# Side-chain preferences of a minibinder against a DUF5666 domain-containing protein

The target is a DUF5666 domain-containing protein: MASAPKAFYRAALPTALTAVYTVPAAGQAVITNIVATNSATTSASVTVRLGGVPLLANVGIAPHGVLTLDVRQVLNAGDKIEVQGNAAQALTHISGVEVS

The starting binder is: SPYWENFLNIYQGFRAQVIEAVEEGDEEVIEILISSLKFIFDNLVEQMGGKEEDKVEELREKFEELVEALENGASADEVEKLFDEVINFLKEQA

A model of the two together, with the target as the first chain:
């Protein structure tokens, strides 16, 4: 069994709900931190689903605001991280550990 | 394969944002989108784990052409053409 730190996502959000990471067969992942920052002058929205279930459901981030979650969310083999937003300036970081 | 479908879905999810940013000449948003697409490309290639390397390299060539066009201020028509070449390649693999 090996574990490694991993940046599962570090990008703007697509406007359609999109799978951006799938846990490898025979693996697991643990999401430990999510940060979404909004550099725009208007509100942005963030959706994150883990294993098909919303963790963040269309959550608003104020202009120049930030959303920060410290979590310990386990993902099993085949589980997906799905993301969606409404503005390119709402950059989202999803970090944790990939276990193999 | 599920990996090729993931590439396709993600690129389709960013298409409109990229074209709109180019049409508006919004250089800050274009830079954000370039960095985002690069991160996503690298992450998905890592998830492929060395499988189908010949097809991944074909995708890389098309992707790099799109990125170069974006960095060099290509027209929205040229960006749309290059983006659709990436999407059409991905549709063939998915």
């Amino acid at each position: 069994m090996a574990s490694a730190p991993k940046a599962f996502y570090r990008a703007a959000l697509p406007t359609a709900l999109t799978a951006v990471y799938t846990v490898p067969a025979a693996g697991q992942a643990v999401i430990t931190n999510i940060v979404a920052t909004n550099s725009a002058t208007t509100s942005a929205s963030v959706t994150v689903r883990l294993g098909g279930v919303p963790l963040l459901a269309n959550v608003g981030i104020a202009p120049h605001g930030v959303l920060t979650l410290d979590v310990r969310q386990v993902l099993n083999a085949g589980d997906k991280i799905e993301v969606q937003g409404n503005a390119a300036q709402a950059l989202t970081h999803i970090s944790g550990v990939e276990v193999s | 394969s599920p990996y090729w479908e993931n590439f396709l879905n993600i690129y389709q999810g960013f298409r409109a944002q990229v074209i709109e940013a180019v049409e508006e000449g919004d250089e800050e948003v274009i830079e954000i989108l370039i960095s985002s697409l690069k991160f996503i490309f690298d992450n998905l290639v890592e998830q492929m784990g060395g499988k189908e390397e010949d097809k991944v390299e074909e995708l890389r060539e098309k992707f790099e052409e799109l990125v170069e066009a974006l960095e060099n201020g290509a027209s929205a028509d040229e960006v749309e053409k290059l983006f659709d070449e990436v999407i059409n390649f991905l549709k063939e693999q998915a």

All structures and binding effects are computed by a model rather than measured.

## The centre of the interface

The first round takes the starting binder as the reference and mutates Gly13 to Ile in helix 1 and Ser36 to Gln in helix 2. Gly13 grazes target Pro14 and Thr15, while Ser36 rests against target Ala11 and hydrogen-bonds to the backbone of Ala12. The predicted affinity falls far below that of the reference. No reliable binding pose emerges. Both larger side chains may crowd the target, but their effects cannot be separated.

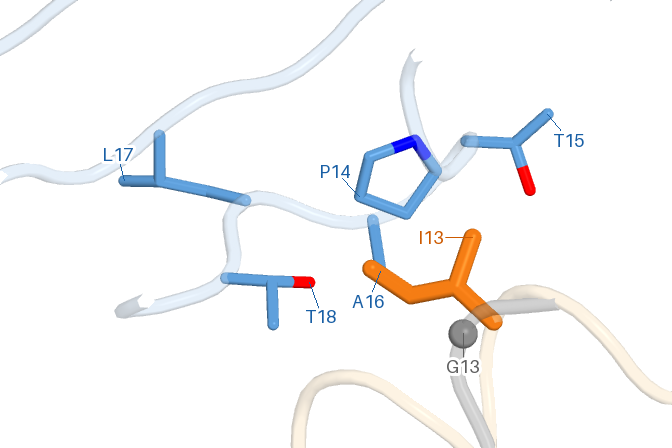
Gly13 to Ile, superposed on the earlier pose, with the old residue gray, the new orange, and target Pro14 through Thr18 blue. Each close-up shows one of several predicted models, with close polar atoms joined by dashes; the text counts only contacts that most of the models share.

The next round pairs Phe14 to Ile with Phe39 to Ser. Phe14 covers the target loop at Ala12, Leu13 and Pro14, and Phe39 lies along the target strand from Ala7 through Arg10. The model predicts severely impaired binding. It cannot place the variant with confidence, plausibly because one or both rings supply essential packing.

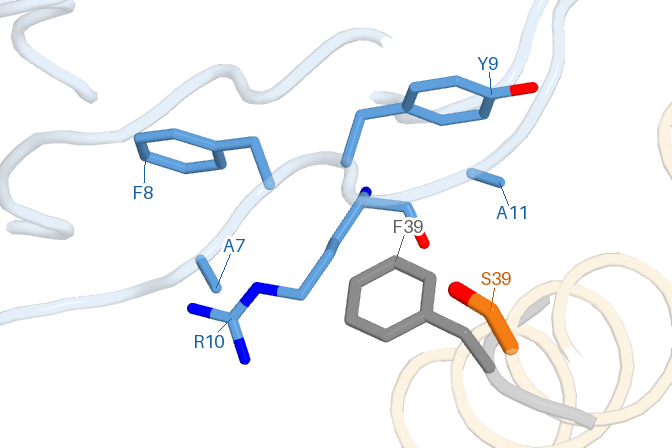
Phe39 to Ser, superposed on the earlier pose, beside target Ala7 through Ala11.

Ser36 to Met then alters only the serine facing target Ala11 and Ala12. Should it be adopted, the target is expected to be held far more weakly. The pose is again uncertain. Methionine is longer than serine and has no hydroxyl, so the site probably needs a small side chain, the hydrogen bond, or both.

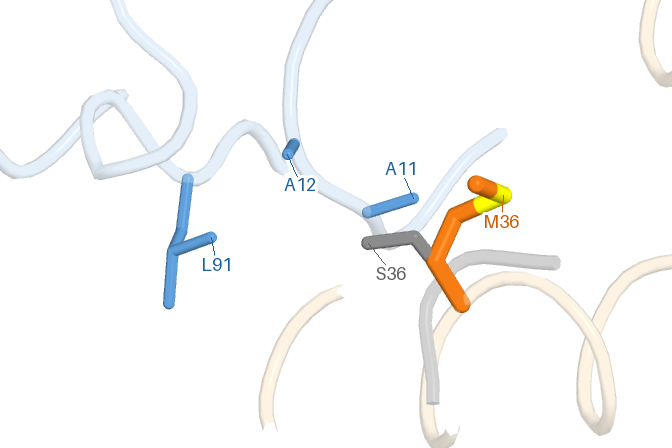
Ser36 to Met, with target Ala11, Ala12 and Leu91.

## The Ala88 loop of the target and the scaffold behind the interface

Leu33 to Arg replaces a helix 2 residue that leans on target Ala88. The computed affinity trails that of the reference. The arginine only brushes target Ala12, suggesting that a flexible, charged side chain is poorly suited to these nonpolar alanines.

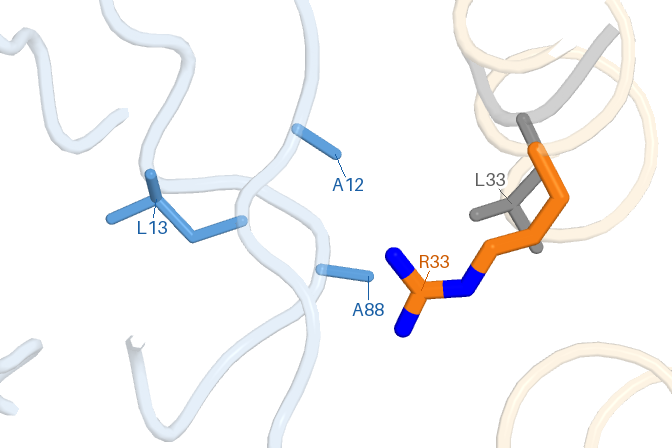
Leu33 to Arg, with target Ala12, Leu13 and Ala88.

Phe83 to Leu and Leu90 to Ala shrink two helix 4 residues, neither in steady contact with the target. The model predicts improved binding, and the double mutant becomes the reference. The new residues also stay off the interface. Binder Asn6 gains packing against target Val20 and Tyr21, while binder Ile10 loses target Thr18, binder Phe39 loses target Phe8, and binder Glu46 loses its salt bridge to target Lys6. The helices may settle differently, but the contacts do not explain the gain.

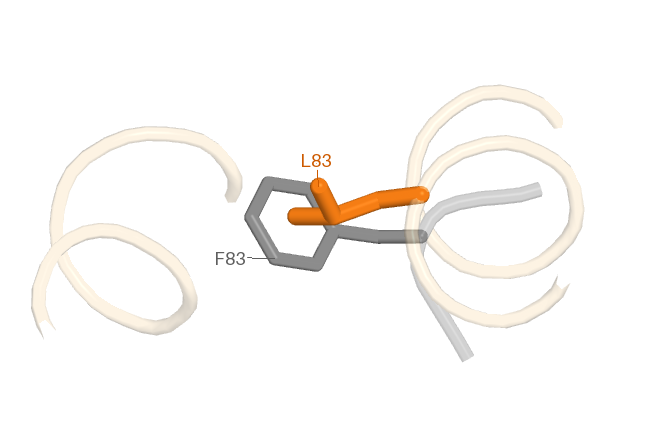
Phe83 to Leu, with no target residue near enough to draw.

Leu33 to Phe acts on a leucine that now only skims target Ala88. With this mutation, the target is expected to be held more tightly, and Phe33 joins the reference. The ring packs against both Ala12 and Ala88 of the target, and binder Pro2 gains contact with target Thr22. A broad nonpolar side chain appears to bridge two target loops that leucine and arginine do not span.

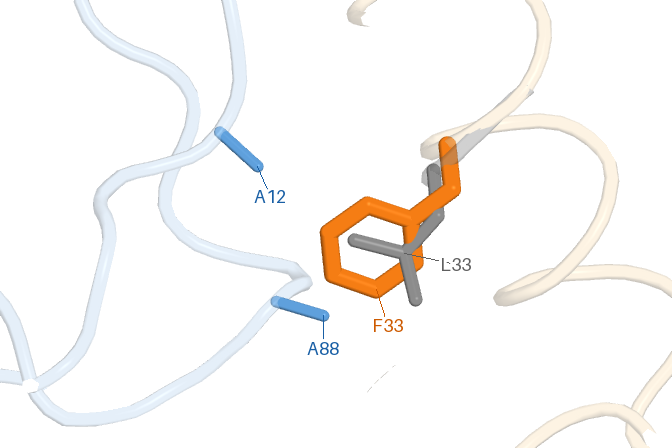
Leu33 to Phe, with target Ala12 and Ala88.

## The target strands and their neighbouring loops

Ile10 to Tyr and Phe39 to Ile are tested together. Ile10 touches target Val20, and Phe39 in this reference covers target Ala7 through Arg10. The predicted affinity lags far behind that of the reference. No dependable pose is found. Tyrosine may be too bulky, or branched isoleucine may fail to lie along the strand as a flat ring does.

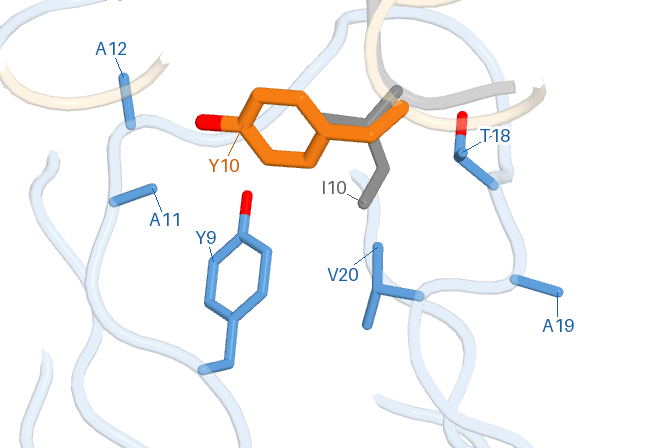
Ile10 to Tyr, with target residues including Tyr9, Thr18 and Val20.

The following round combines Phe14 to Ala, at the ring covering target Ala12 through Pro14, with Asn43 to Tyr, at an amide hydrogen-bonded to target Lys6. The model indicates greatly impaired binding. It offers no trustworthy arrangement of the complex, so lost loop packing and crowding near the lysine both remain conjectures.

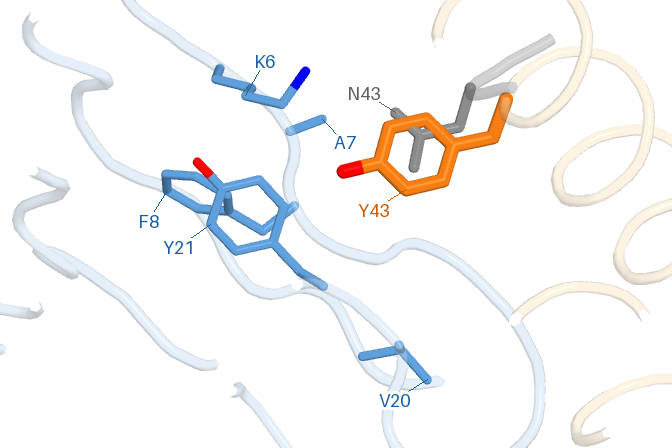
Asn43 to Tyr, with target residues including Lys6, Ala7 and Phe8.

Val29 to Leu accompanies the reversion of Phe33 to Leu. Both original residues contact target Ala88, and the ring also reaches target Ala12. Should the pair be adopted, a weaker hold on the target is predicted. Leu29 meets target Gln89, and Leu33 makes no lasting contact. Binder Ile32 loses target Ala88, Gln89 and Leu91, although binder Gln17 gains a hydrogen bond to the backbone of target Thr15. Poorer packing along helix 2 is the likely cause.

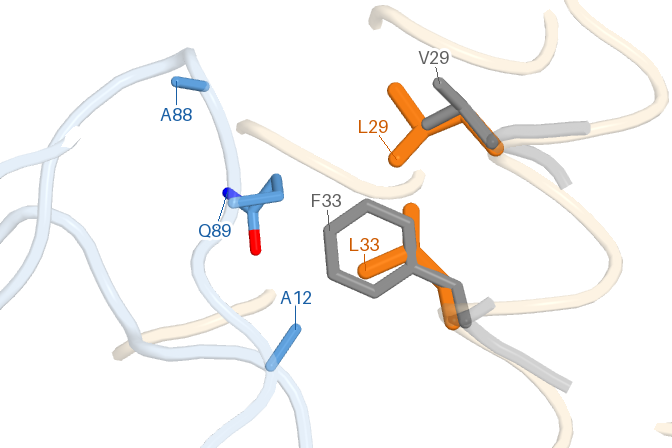
Val29 to Leu and Phe33 to Leu, with target Ala12, Ala88 and Gln89.

Ser36 to Asp and Ile40 to Tyr change successive turns of helix 2, where the serine engages target Ala11 and Ala12 and the isoleucine abuts target Tyr9. The modelled affinity is far below that of the reference. The binder has no well-defined placement. Aspartate normally cannot donate a side-chain hydrogen bond and is costly to bury, which fits the other Ser36 results, although the bulky tyrosine may contribute.

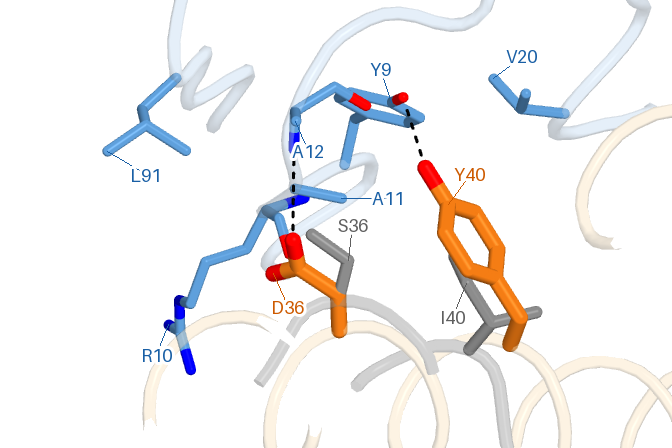
Ser36 to Asp and Ile40 to Tyr, with target Tyr9 through Ala12, Val20 and Leu91.

## The target loops around Thr15 and Gln89

Gln17 to Trp enlarges a helix 1 residue that sits against target Thr15. The model predicts impaired binding. Tryptophan keeps that contact and adds target Asn86, Ala87 and Ala88, but binder Phe33 loses target Ala12 and binder Asn6 loses target Tyr21. The large ring seems to gain its contacts at the expense of more useful ones.

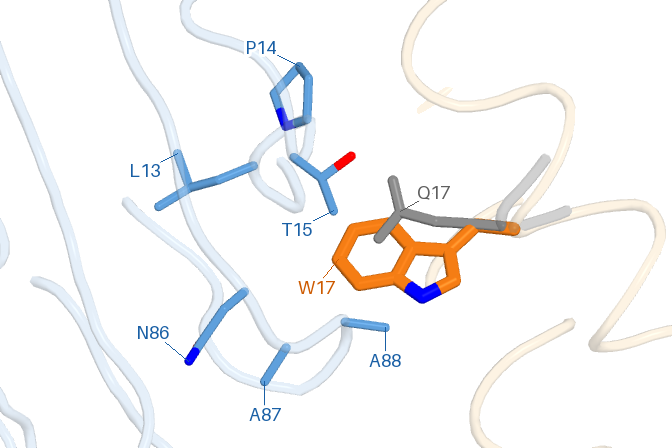
Gln17 to Trp, with target Leu13 through Thr15 and Asn86 through Ala88.

Glu28 to Pro affects a helix 2 residue in marginal contact with target Ser39 and Gln89. With proline there, the target is expected to be held about as tightly, and the reference is unchanged. Pro28 makes no persistent contact, and binder Val29 loses target Ala88. These interactions apparently contribute little.

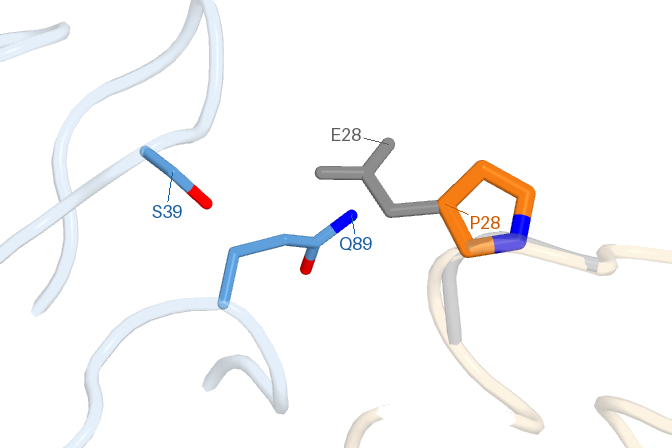
Glu28 to Pro, with target Ser39 and Gln89.

Phe14 to Met is coupled with Ile32 to Thr. Phe14 covers target Ala12 through Pro14, while Ile32 fits against target Ala88, Gln89 and Leu91. The predicted affinity trails that of the reference by a wide margin. Met14 retains only target Ala12, and Thr32 only target Leu91. Binder Asn6 and Val29 lose target Tyr21 and Ala88, respectively, though binder Ile10 regains target Thr18. Reduced nonpolar coverage of either loop could account for the decline.

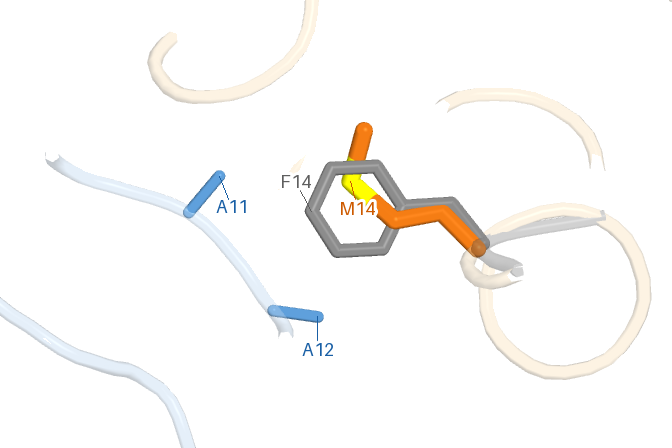
Phe14 to Met, with the old binder superposed on the new pose, beside target Ala11 and Ala12.

## The flanks at target Thr22 and Lys6

Pro2 to Thr changes the start of helix 1, which touches target Thr22. The model predicts essentially unaltered binding, and the reference keeps proline. Threonine makes the same contact, suggesting that it does not depend on the proline ring.

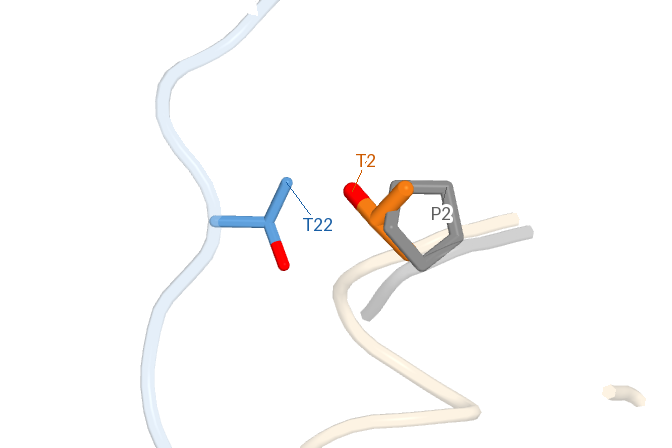
Pro2 to Thr, with target Thr22.

Phe33 to Ser and Glu46 to Asp change the ring between target Ala12 and Ala88 and an acid that scarcely reaches target Lys6. Should both be adopted, the target is predicted to be held much more weakly. Ser33 has no stable contact, and binder Ile32 loses target Ala88. Asp46 forms a salt bridge with target Lys6, while binder Asn43 loses its hydrogen bond to that lysine. Binder Glu28 gains a hydrogen bond to target Gln89, and binder Ile10 meets target Thr18. The new contacts seemingly cannot offset the losses, although neither mutation is isolated here.

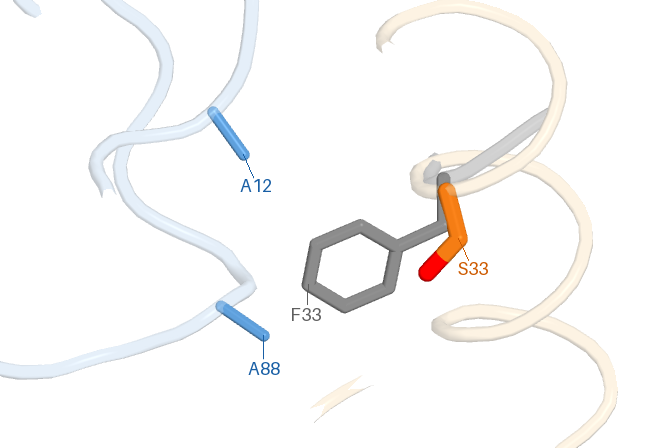
Phe33 to Ser, with target Ala12 and Ala88.

Asn6 to Phe replaces a helix 1 amide that lies against target Val20 and Tyr21 and hydrogen-bonds to Thr22. The computed affinity falls far short of that of the reference. The ring touches target Tyr21 and Thr22 without the hydrogen bond, and binder Pro2, Ile40 and Asn43 lose target Thr22, Tyr9 and Lys6, respectively. A compact polar residue here probably helps to seat both helices.

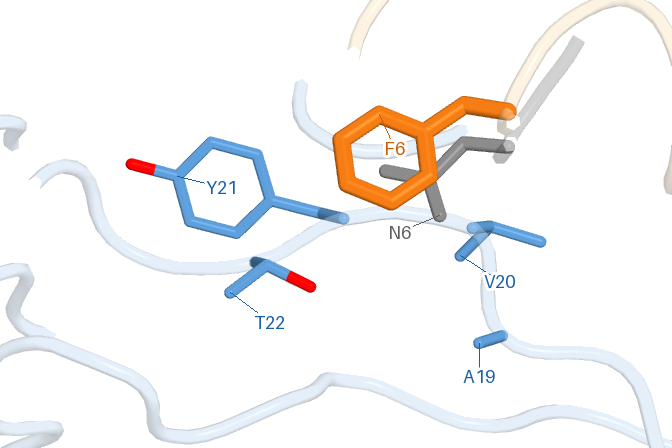
Asn6 to Phe, with target Ala19 through Thr22.

## The interface as a whole

The best design carries Leu33 to Phe, Phe83 to Leu and Leu90 to Ala. Its interface is modelled with confidence, and its predicted binding is far better than that of the starting binder.

Its sequence is: SPYWENFLNIYQGFRAQVIEAVEEGDEEVIEIFISSLKFIFDNLVEQMGGKEEDKVEELREKFEELVEALENGASADEVEKLLDEVINFAKEQA

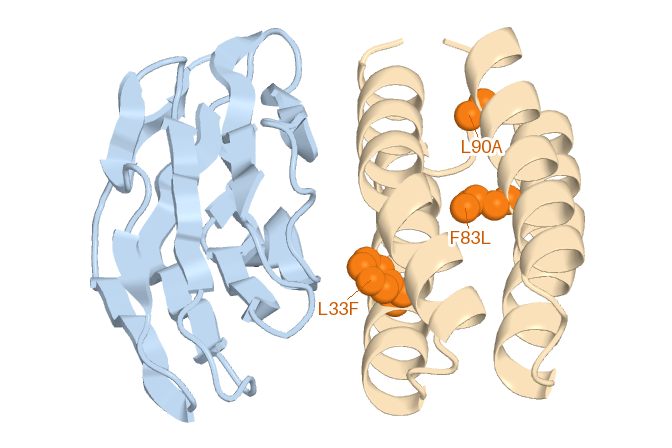
The final complex, with the target pale blue, the binder pale orange, and side chains that differ from the start as orange spheres.

The predictions favor a largely nonpolar face on binder helices 1 and 2, supported by compact hydrogen-bonding residues. Single mutations give the clearest evidence: aromatic Phe33 between target Ala12 and Ala88, small Ser36 against the backbone of target Ala12, and polar Asn6 at target Thr22. Paired mutations suggest, less directly, keeping the rings of binder Phe14 and Phe39, the aliphatic Ile10, Ile32 and Ile40, and Gly13 and Asn43, together with the smaller pair in helix 4.

Binder positions 2 and 28 tolerate the substitutions tried. The predictions disfavor bulky rings at binder positions 6 and 17, larger side chains at 36, and charged or small polar residues at 33. Added contacts bring no predicted benefit in variants that give up the bridge between target Ala12 and Ala88.